An antibody Fv against a MerR-type helix-turn-helix protein

A tyrosine stands on a helix at this site, with two lysines a turn further on and a pair of glutamates on another helix. The target is an HTH merR-type domain-containing protein from Lacticaseibacillus nasuensis, possibly just one domain of it. Every structure and outcome here is a computer prediction, and none has been confirmed by experiment.

Target sequence: MDRRFTEKLQDLDLSMGIGETSRVTGASQAQIRYWEKKGIITSFRREDGGNKRFNLNNVATIIFVQTMVEEGYTLAKAAALARQRLAQHDVIKHFIRERLQEYDETGTGVRANLGPLANDPGYDVVATIGEHVTIEKVKRAQEKG

Starting design: VH: EVQLLESGGGLVQPGGSLRLSCAASGFTFSKHAMSWVRQAPGKGLEWVSAISGKGDITYYADSVKGRFTISRDNSKNTLYLQMNSLRAEDTAVYYCAKYDVGLDYWGQGTLVTVSS VL: DIQMTQSPSSLSASVGDRVTITCRASQSIEDDLNWYQQKPGKAPKLLIYAADMLQSGVPSRFSGSGSGTDFTLTISSLQPEDFATYYCQQFLDEYQITFGQGTKVEIK

Backbone model:
Amino acid sequence: MDRRFTEKLQDLDLSMGIGETSRVTGASQAQIRYWEKKGIITSFRREDGGNKRFNLNNVATIIFVQTMVEEGYTLAKAAALARQRLAQHDVIKHFIRERLQEYDETGTGVRANLGPLANDPGYDVVATIGEHVTIEKVKRAQEKG
Amino acid sequence: EVQLLESGGGLVQPGGSLRLSCAASGFTFSKHAMSWVRQAPGKGLEWVSAISGKGDITYYADSVKGRFTISRDNSKNTLYLQMNSLRAEDTAVYYCAKYDVGLDYWGQGTLVTVSS
Amino acid sequence: DIQMTQSPSSLSASVGDRVTITCRASQSIEDDLNWYQQKPGKAPKLLIYAADMLQSGVPSRFSGSGSGTDFTLTISSLQPEDFATYYCQQFLDEYQITFGQGTKVEIK
């Protein structure tokens, strides 16, 4: 799958109106508007100025906050946990985007090449992902695909 | 439509016990905190107790702590209030209310009268 | 405990009048204040949430304002069906709930 195909998928505007957001998440429209007023989520409008839209991150945040509130967290604490989770995901996404270069299935699991070591540039970091994850320093192969 | 129906009210002597029930329908019960709110005759609203959607976190007004126990059975869509050591000042209409952004739906109430 | 004080305790007004009810919290509750309407013999009805958000199905003549400690419910043009008692309610934490003592609105 080439990089341009993946970039086009990432550019898709996957959003829904408040009604669909309410149905999908189970949160009431009043609850969604309240959480927007509190800054927990941020809606947008398409450039033609239509109704409010909620992207997939908004939907995920709504589900997360609702779950935490159901478990008895205050809204303030649930919102803080949601922000922390999004920040952690952004860091993890950056790491994966920067480091994951190759991803191969093996007979024992998945082999992921995470790229070169900074202080030993002739070697790559390779993870073998099965029931457990092991990480090895592997001399860089000059293999052809 | 959201419906809340309280039951179990009645006349009880001081020191007695009573268990209120609230049957819920028209919404996903387990996703919402629930409250009991009471109103003595001719008086204002007084919050009594609240319970989280999962049911593992409970809160009580100081006036009822140690005497009242809120609980829920999410498999039966039912909220409960166990009232022990009842006093004359507990005489009120007891409302079951659903929390959303406030108490957005209320039952019609059940009367509890504590009298000799 | 957060104390909620409503003013006035009662008021009389004519149909068409602008009516204002105030609610004061003993400490800041940001905008975590709701308004309820209760008619005799009926359960309360949520009117305003989060200080200024109108609940679905509530007429637009009702509005709320304020933040921090001072809050206002306004009825822009009083109607005969607005004859009721109004309560404010704080919920700084969703489970720390206090009602004001109520304001009775009577038609003159």

HC and LC mark the binder's heavy and light chains, each numbered sequentially; residues without either label belong to the target. Each trial is compared with the incumbent, the best design so far.

How does the HC S52T variant stack up against the starting design on predicted binding? Result: Behind it. HC Ser52, in CDR-H2, only grazes Glu70, Glu71 and Gly72. Threonine adds just a methyl group, yet the variant cannot be placed reliably on the target, and such faint contacts do not explain why. The starting design stays.

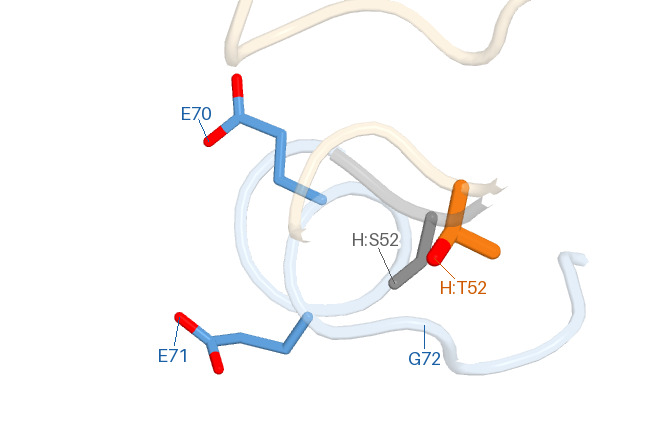
HC S52T beside Glu70, Glu71 and Gly72, with the old side chain gray, the new one orange and target residues blue. These views use one predicted model apiece and draw its polar contacts as dashes; the text counts only contacts that most of the models share.

What would you expect LC D93K+Y95E to do to the strength of binding? Result: Probably weaken it. In CDR-L3, LC Asp93 rests against Thr74, while LC Tyr95 brushes Val69, Gly72 and Tyr73. Reversing one charge and adding another leaves no trustworthy pose. Either swap could be responsible, and both are dropped.

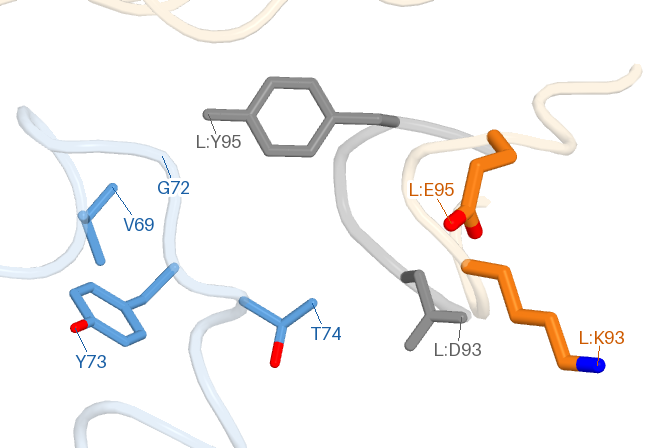
LC D93K+Y95E laid onto the earlier design's pose, near Val69, Gly72, Tyr73 and Thr74.

Would ordering LC D32G be expected to give me a better binder? Result: No, a far worse one. LC Asp32, in CDR-L1, hydrogen-bonds to Tyr34 and forms a salt bridge with Lys38. Glycine can do neither and may loosen the loop, which plausibly explains why no reliable pose emerges. The aspartate stays.

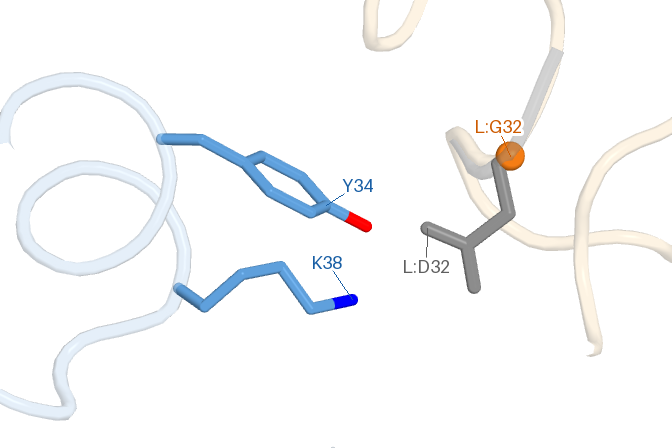
LC D32G beside Tyr34 and Lys38.

Is predicted binding impaired by HC K31S + LC D32F? Result: No, it is preserved. In CDR-H1, HC Ser31 touches Glu70 as the lysine does and adds a hydrogen bond. LC Phe32 trades the aspartate's polar bonds for packing against Tyr34 and Ala76. HC Lys54 loses its backbone hydrogen bond to Glu70, and LC Glu30 its salt bridge to Lys38. Set beside the glycine variant, this suggests that ring packing can stand in for the aspartate, though the two swaps may offset each other. Neither is kept.

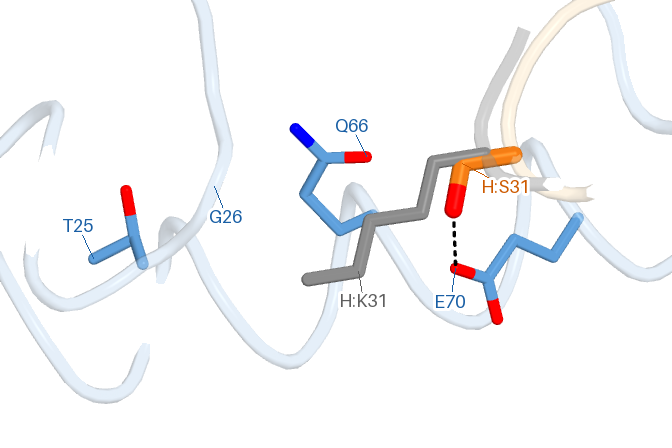
HC K31S with Thr25, Gly26, Gln66 and Glu70.

If HC S52T+G55R were made, would you predict a stronger or weaker binder? Result: Stronger. HC Thr52 now packs against Gly72. HC Gly55, also in CDR-H2, has no steady contact, whereas arginine lies along Glu71 and hydrogen-bonds to its backbone. HC Lys54 also settles against Glu70. Since the threonine alone fares worse, the arginine probably drives the gain, its long positive side chain suiting this acidic patch. Both swaps enter the new incumbent.

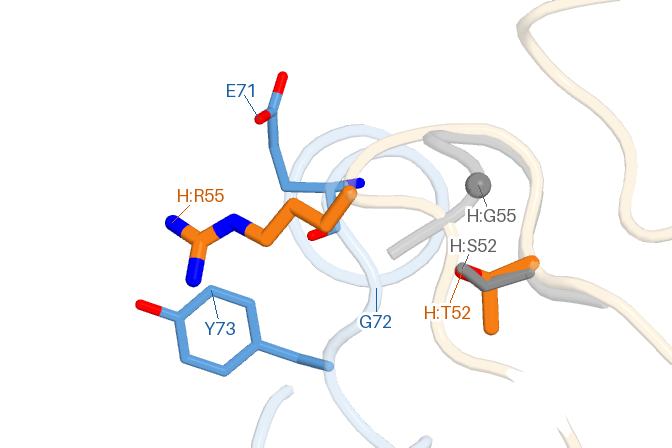
HC S52T+G55R near Glu71, Gly72 and Tyr73, with the old binder laid onto the new pose.

How does LC A50W compare with the incumbent on predicted binding? Result: Far behind it. LC Ala50, in CDR-L2, sits against Tyr34 while its backbone hydrogen-bonds to Lys37. The tryptophan variant has no dependable pose, probably because so large a ring cannot fit this close to the helix. Alanine stays.

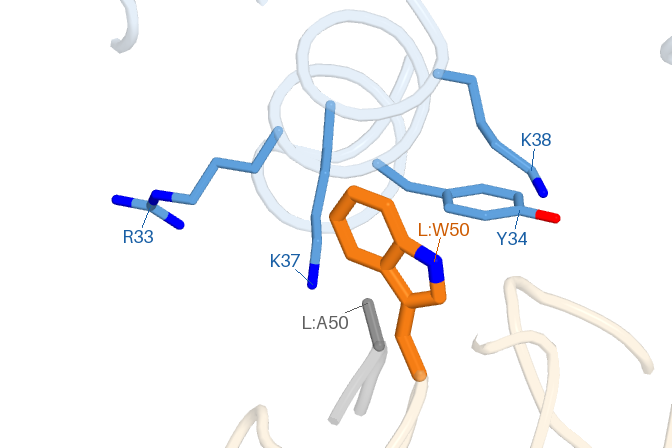
LC A50W with Arg33, Tyr34, Lys37 and Lys38.

What would you expect HC G53A to do to binding, if anything? Result: Probably strengthen it. In the incumbent, HC Gly53 of CDR-H2 only skims Glu70. Alanine packs against it, so the methyl group seems to fill a small gap and may also steady the loop. The swap is carried forward.

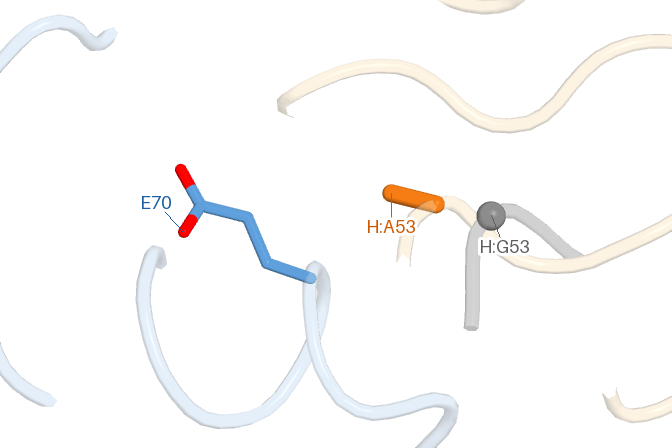
HC G53A beside Glu70.

Would LC E30D give me a better predicted binder than I have now? Result: No, an equivalent one. LC Glu30, in CDR-L1, forms a salt bridge with Lys38. Aspartate, one carbon shorter, makes no steady contact, while LC Ala50 gains packing on Lys37. This particular bridge appears dispensable, but the incumbent stands.

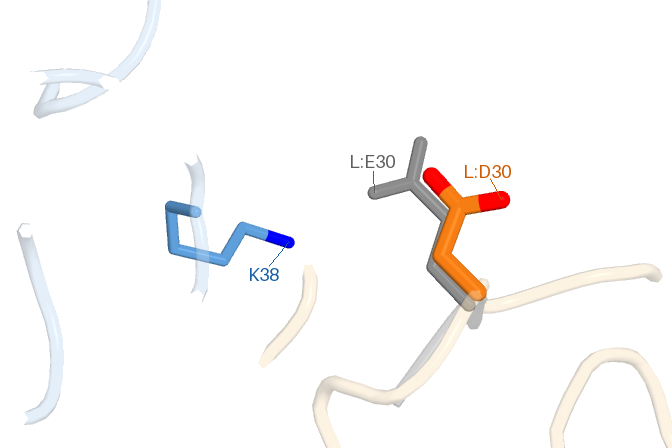
LC E30D beside Lys38.

Is modelled binding impaired by HC Y59H? Result: No, it is preserved. HC Tyr59, in CDR-H2, hardly reaches Gly72, and the smaller histidine has no steady contact. LC Asp31 also stops packing against Lys37, at no evident cost. The position looks peripheral, and the swap is not kept.

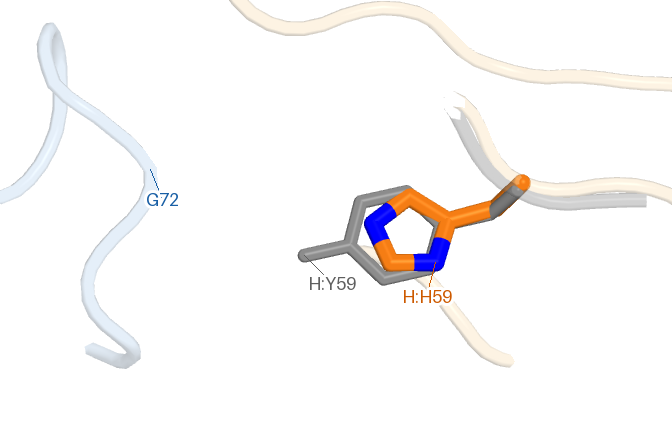
HC Y59H near Gly72.

Would you predict LC D52W to make a stronger or weaker binder? Result: Weaker. LC Asp52, in CDR-L2, forms a salt bridge with Lys37. Tryptophan only leans on that lysine, and LC Ala50 exchanges its backbone hydrogen bond to Lys37 for packing. Nonpolar contact seems a poor substitute for these polar bonds, so the aspartate stays.

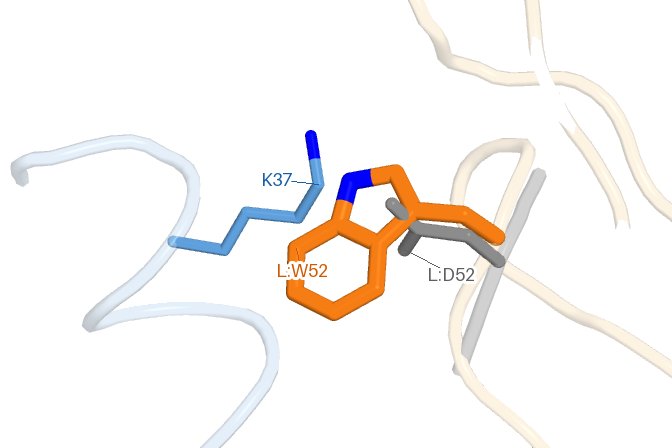
LC D52W beside Lys37.

How does HC V101L stack up against the incumbent on predicted binding? Result: Far behind it. HC Val101, in CDR-H3, nestles among Ala30, Gln31 and Tyr34. Leucine keeps Ala30 and Tyr34 but loses Gln31, and neighbouring HC Asp100 loses both its hydrogen bond and its packing with Gln31. The longer side chain probably pushes the loop off the helix. Valine stays.

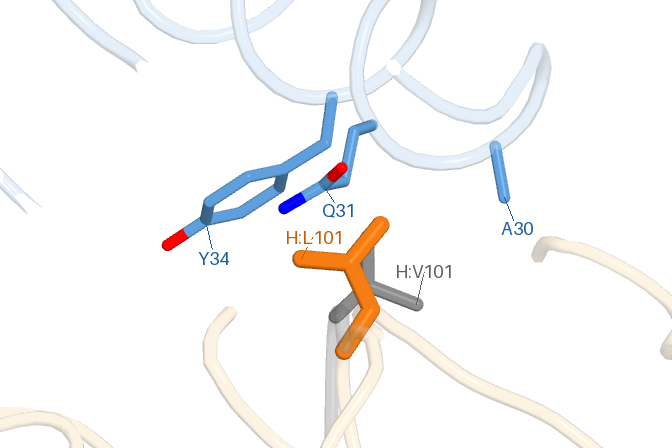
HC V101L with Ala30, Gln31 and Tyr34.

What would you expect LC D93Q to do to the strength of binding? Result: Probably nothing. Although LC Asp93 touches Thr74 in the starting design, it has no steady contact in the incumbent, and neither does glutamine. HC Asp100 loses its packing on Gln31 without apparent harm. The charge seems unnecessary here, and the incumbent stands.

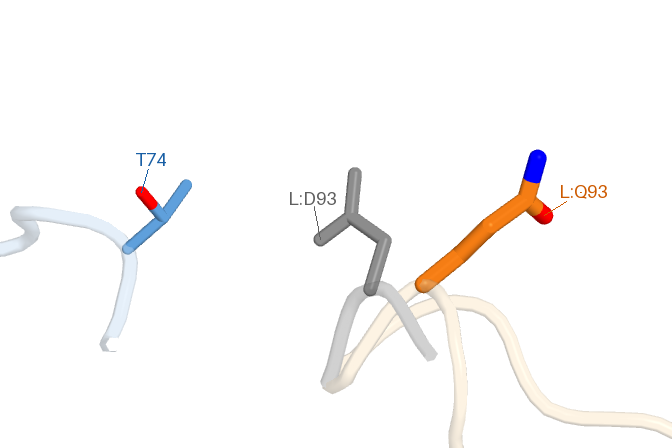
LC D93Q near Thr74.

Would ordering HC K31S+R55G be expected to give me a better binder? Result: No, a far worse one. HC Ser31 again hydrogen-bonds to Glu70, but glycine gives up the packing and salt bridge that HC Arg55 makes with Glu71 in the incumbent. HC Lys54 loses its backbone hydrogen bond and salt bridge to Glu70, and HC Asp100 its hydrogen bond to Gln31. Removing the arginine is a likely cause, though the serine may share the blame, since that backbone bond disappears in both variants carrying it. Both swaps are dropped.

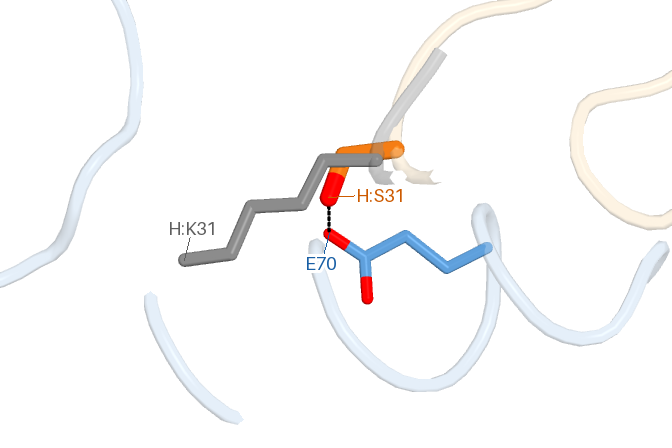
HC K31S beside Glu70.

Is predicted binding impaired by HC R55Y + LC E30R? Result: Yes, it is impaired. HC Tyr55 still packs against Glu71 but cannot form the salt bridge, and HC Lys54 loses its bridge to Glu70 while gaining contact with Glu71. LC Arg30 puts a positive charge next to Lys38, turning an attraction into a likely repulsion. Either swap could account for the decline, and neither is kept.

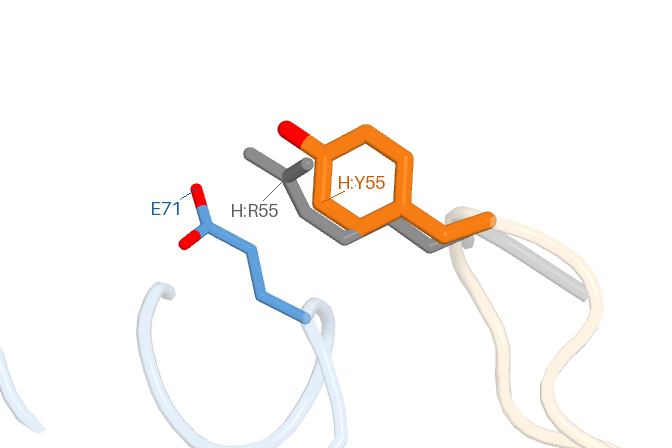
HC R55Y beside Glu71.

If HC V101T were made, would you predict a stronger or weaker binder? Result: Neither; comparable to before. Threonine has nearly the shape of valine and keeps the packing with Ala30, Gln31 and Tyr34. Taken with the leucine variant, this suggests that a compact, beta-branched shape matters more here than being fully nonpolar. The incumbent keeps valine.

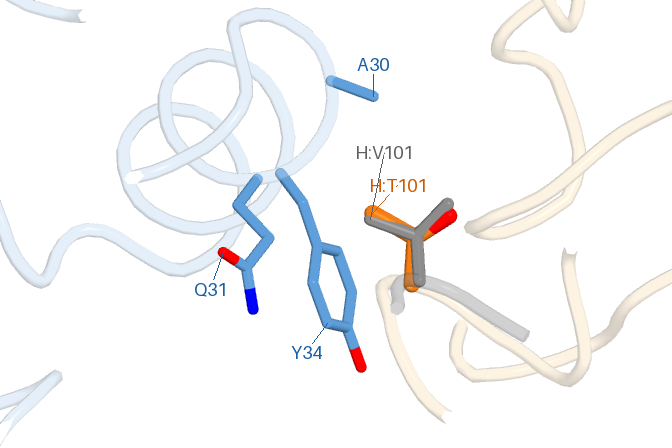
HC V101T with Ala30, Gln31 and Tyr34.

How does LC M53F compare with the incumbent on predicted binding? Result: Ahead of it. LC Met53, in CDR-L2, lies against Arg33 and Lys37, and so does phenylalanine, whose flat ring may suit those long, positive side chains better. Framework LC Tyr49 gains a hydrogen bond to Arg33, HC Lys54 packs on Glu71, and HC Ile57 on Gly72. These gains apparently outweigh losing the HC Asp100 hydrogen bond to Gln31 and the LC Asp31 salt bridges to Lys37 and Lys38. The swap is kept.

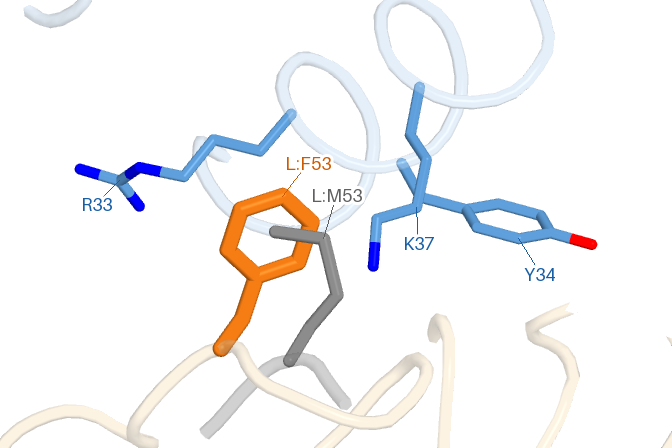
LC M53F with Arg33, Tyr34 and Lys37.

The best design overall carries HC S52T+G53A+G55R and LC M53F. It is predicted to bind far better than the starting design, with a confidently modelled interface.

Final design: VH: EVQLLESGGGLVQPGGSLRLSCAASGFTFSKHAMSWVRQAPGKGLEWVSAITAKRDITYYADSVKGRFTISRDNSKNTLYLQMNSLRAEDTAVYYCAKYDVGLDYWGQGTLVTVSS VL: DIQMTQSPSSLSASVGDRVTITCRASQSIEDDLNWYQQKPGKAPKLLIYAADFLQSGVPSRFSGSGSGTDFTLTISSLQPEDFATYYCQQFLDEYQITFGQGTKVEIK

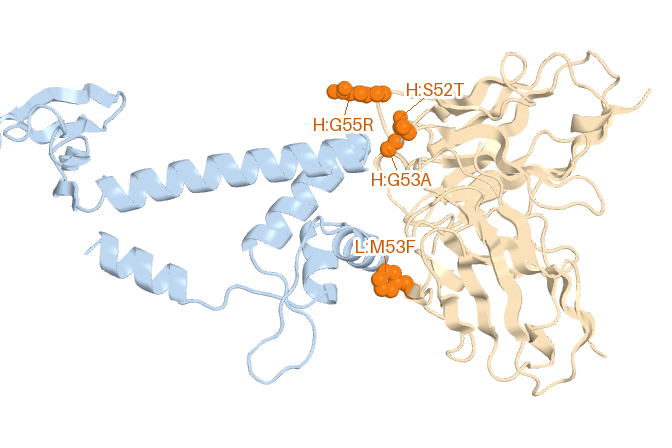
The final complex, with the target pale blue, the binder pale orange and side chains that differ from the start as orange spheres.

What does this target want from a binder? At Glu70 and Glu71, the predictions favor positive side chains, HC Lys54 and especially HC Arg55, with alanine at HC 53. Around Tyr34 they favor a close fit: valine or threonine at HC 101, a small residue at LC 50, and aspartate, or perhaps phenylalanine, at LC 32. Along Arg33, Lys37 and Lys38, they favor an aromatic ring at LC 53 and acids at LC 52 and LC 32. HC 59 and LC 93 tolerate modest changes, as does LC 30 when it stays acidic.

The predictions argue against extra bulk at LC 50 or HC 101, glycine at LC 32, tryptophan at LC 52, and threonine at HC 52 without the nearby arginine. On the evidence of paired swaps, they also discourage removing HC Arg55, placing a positive charge beside Lys38, and combining lysine at LC 93 with glutamate at LC 95.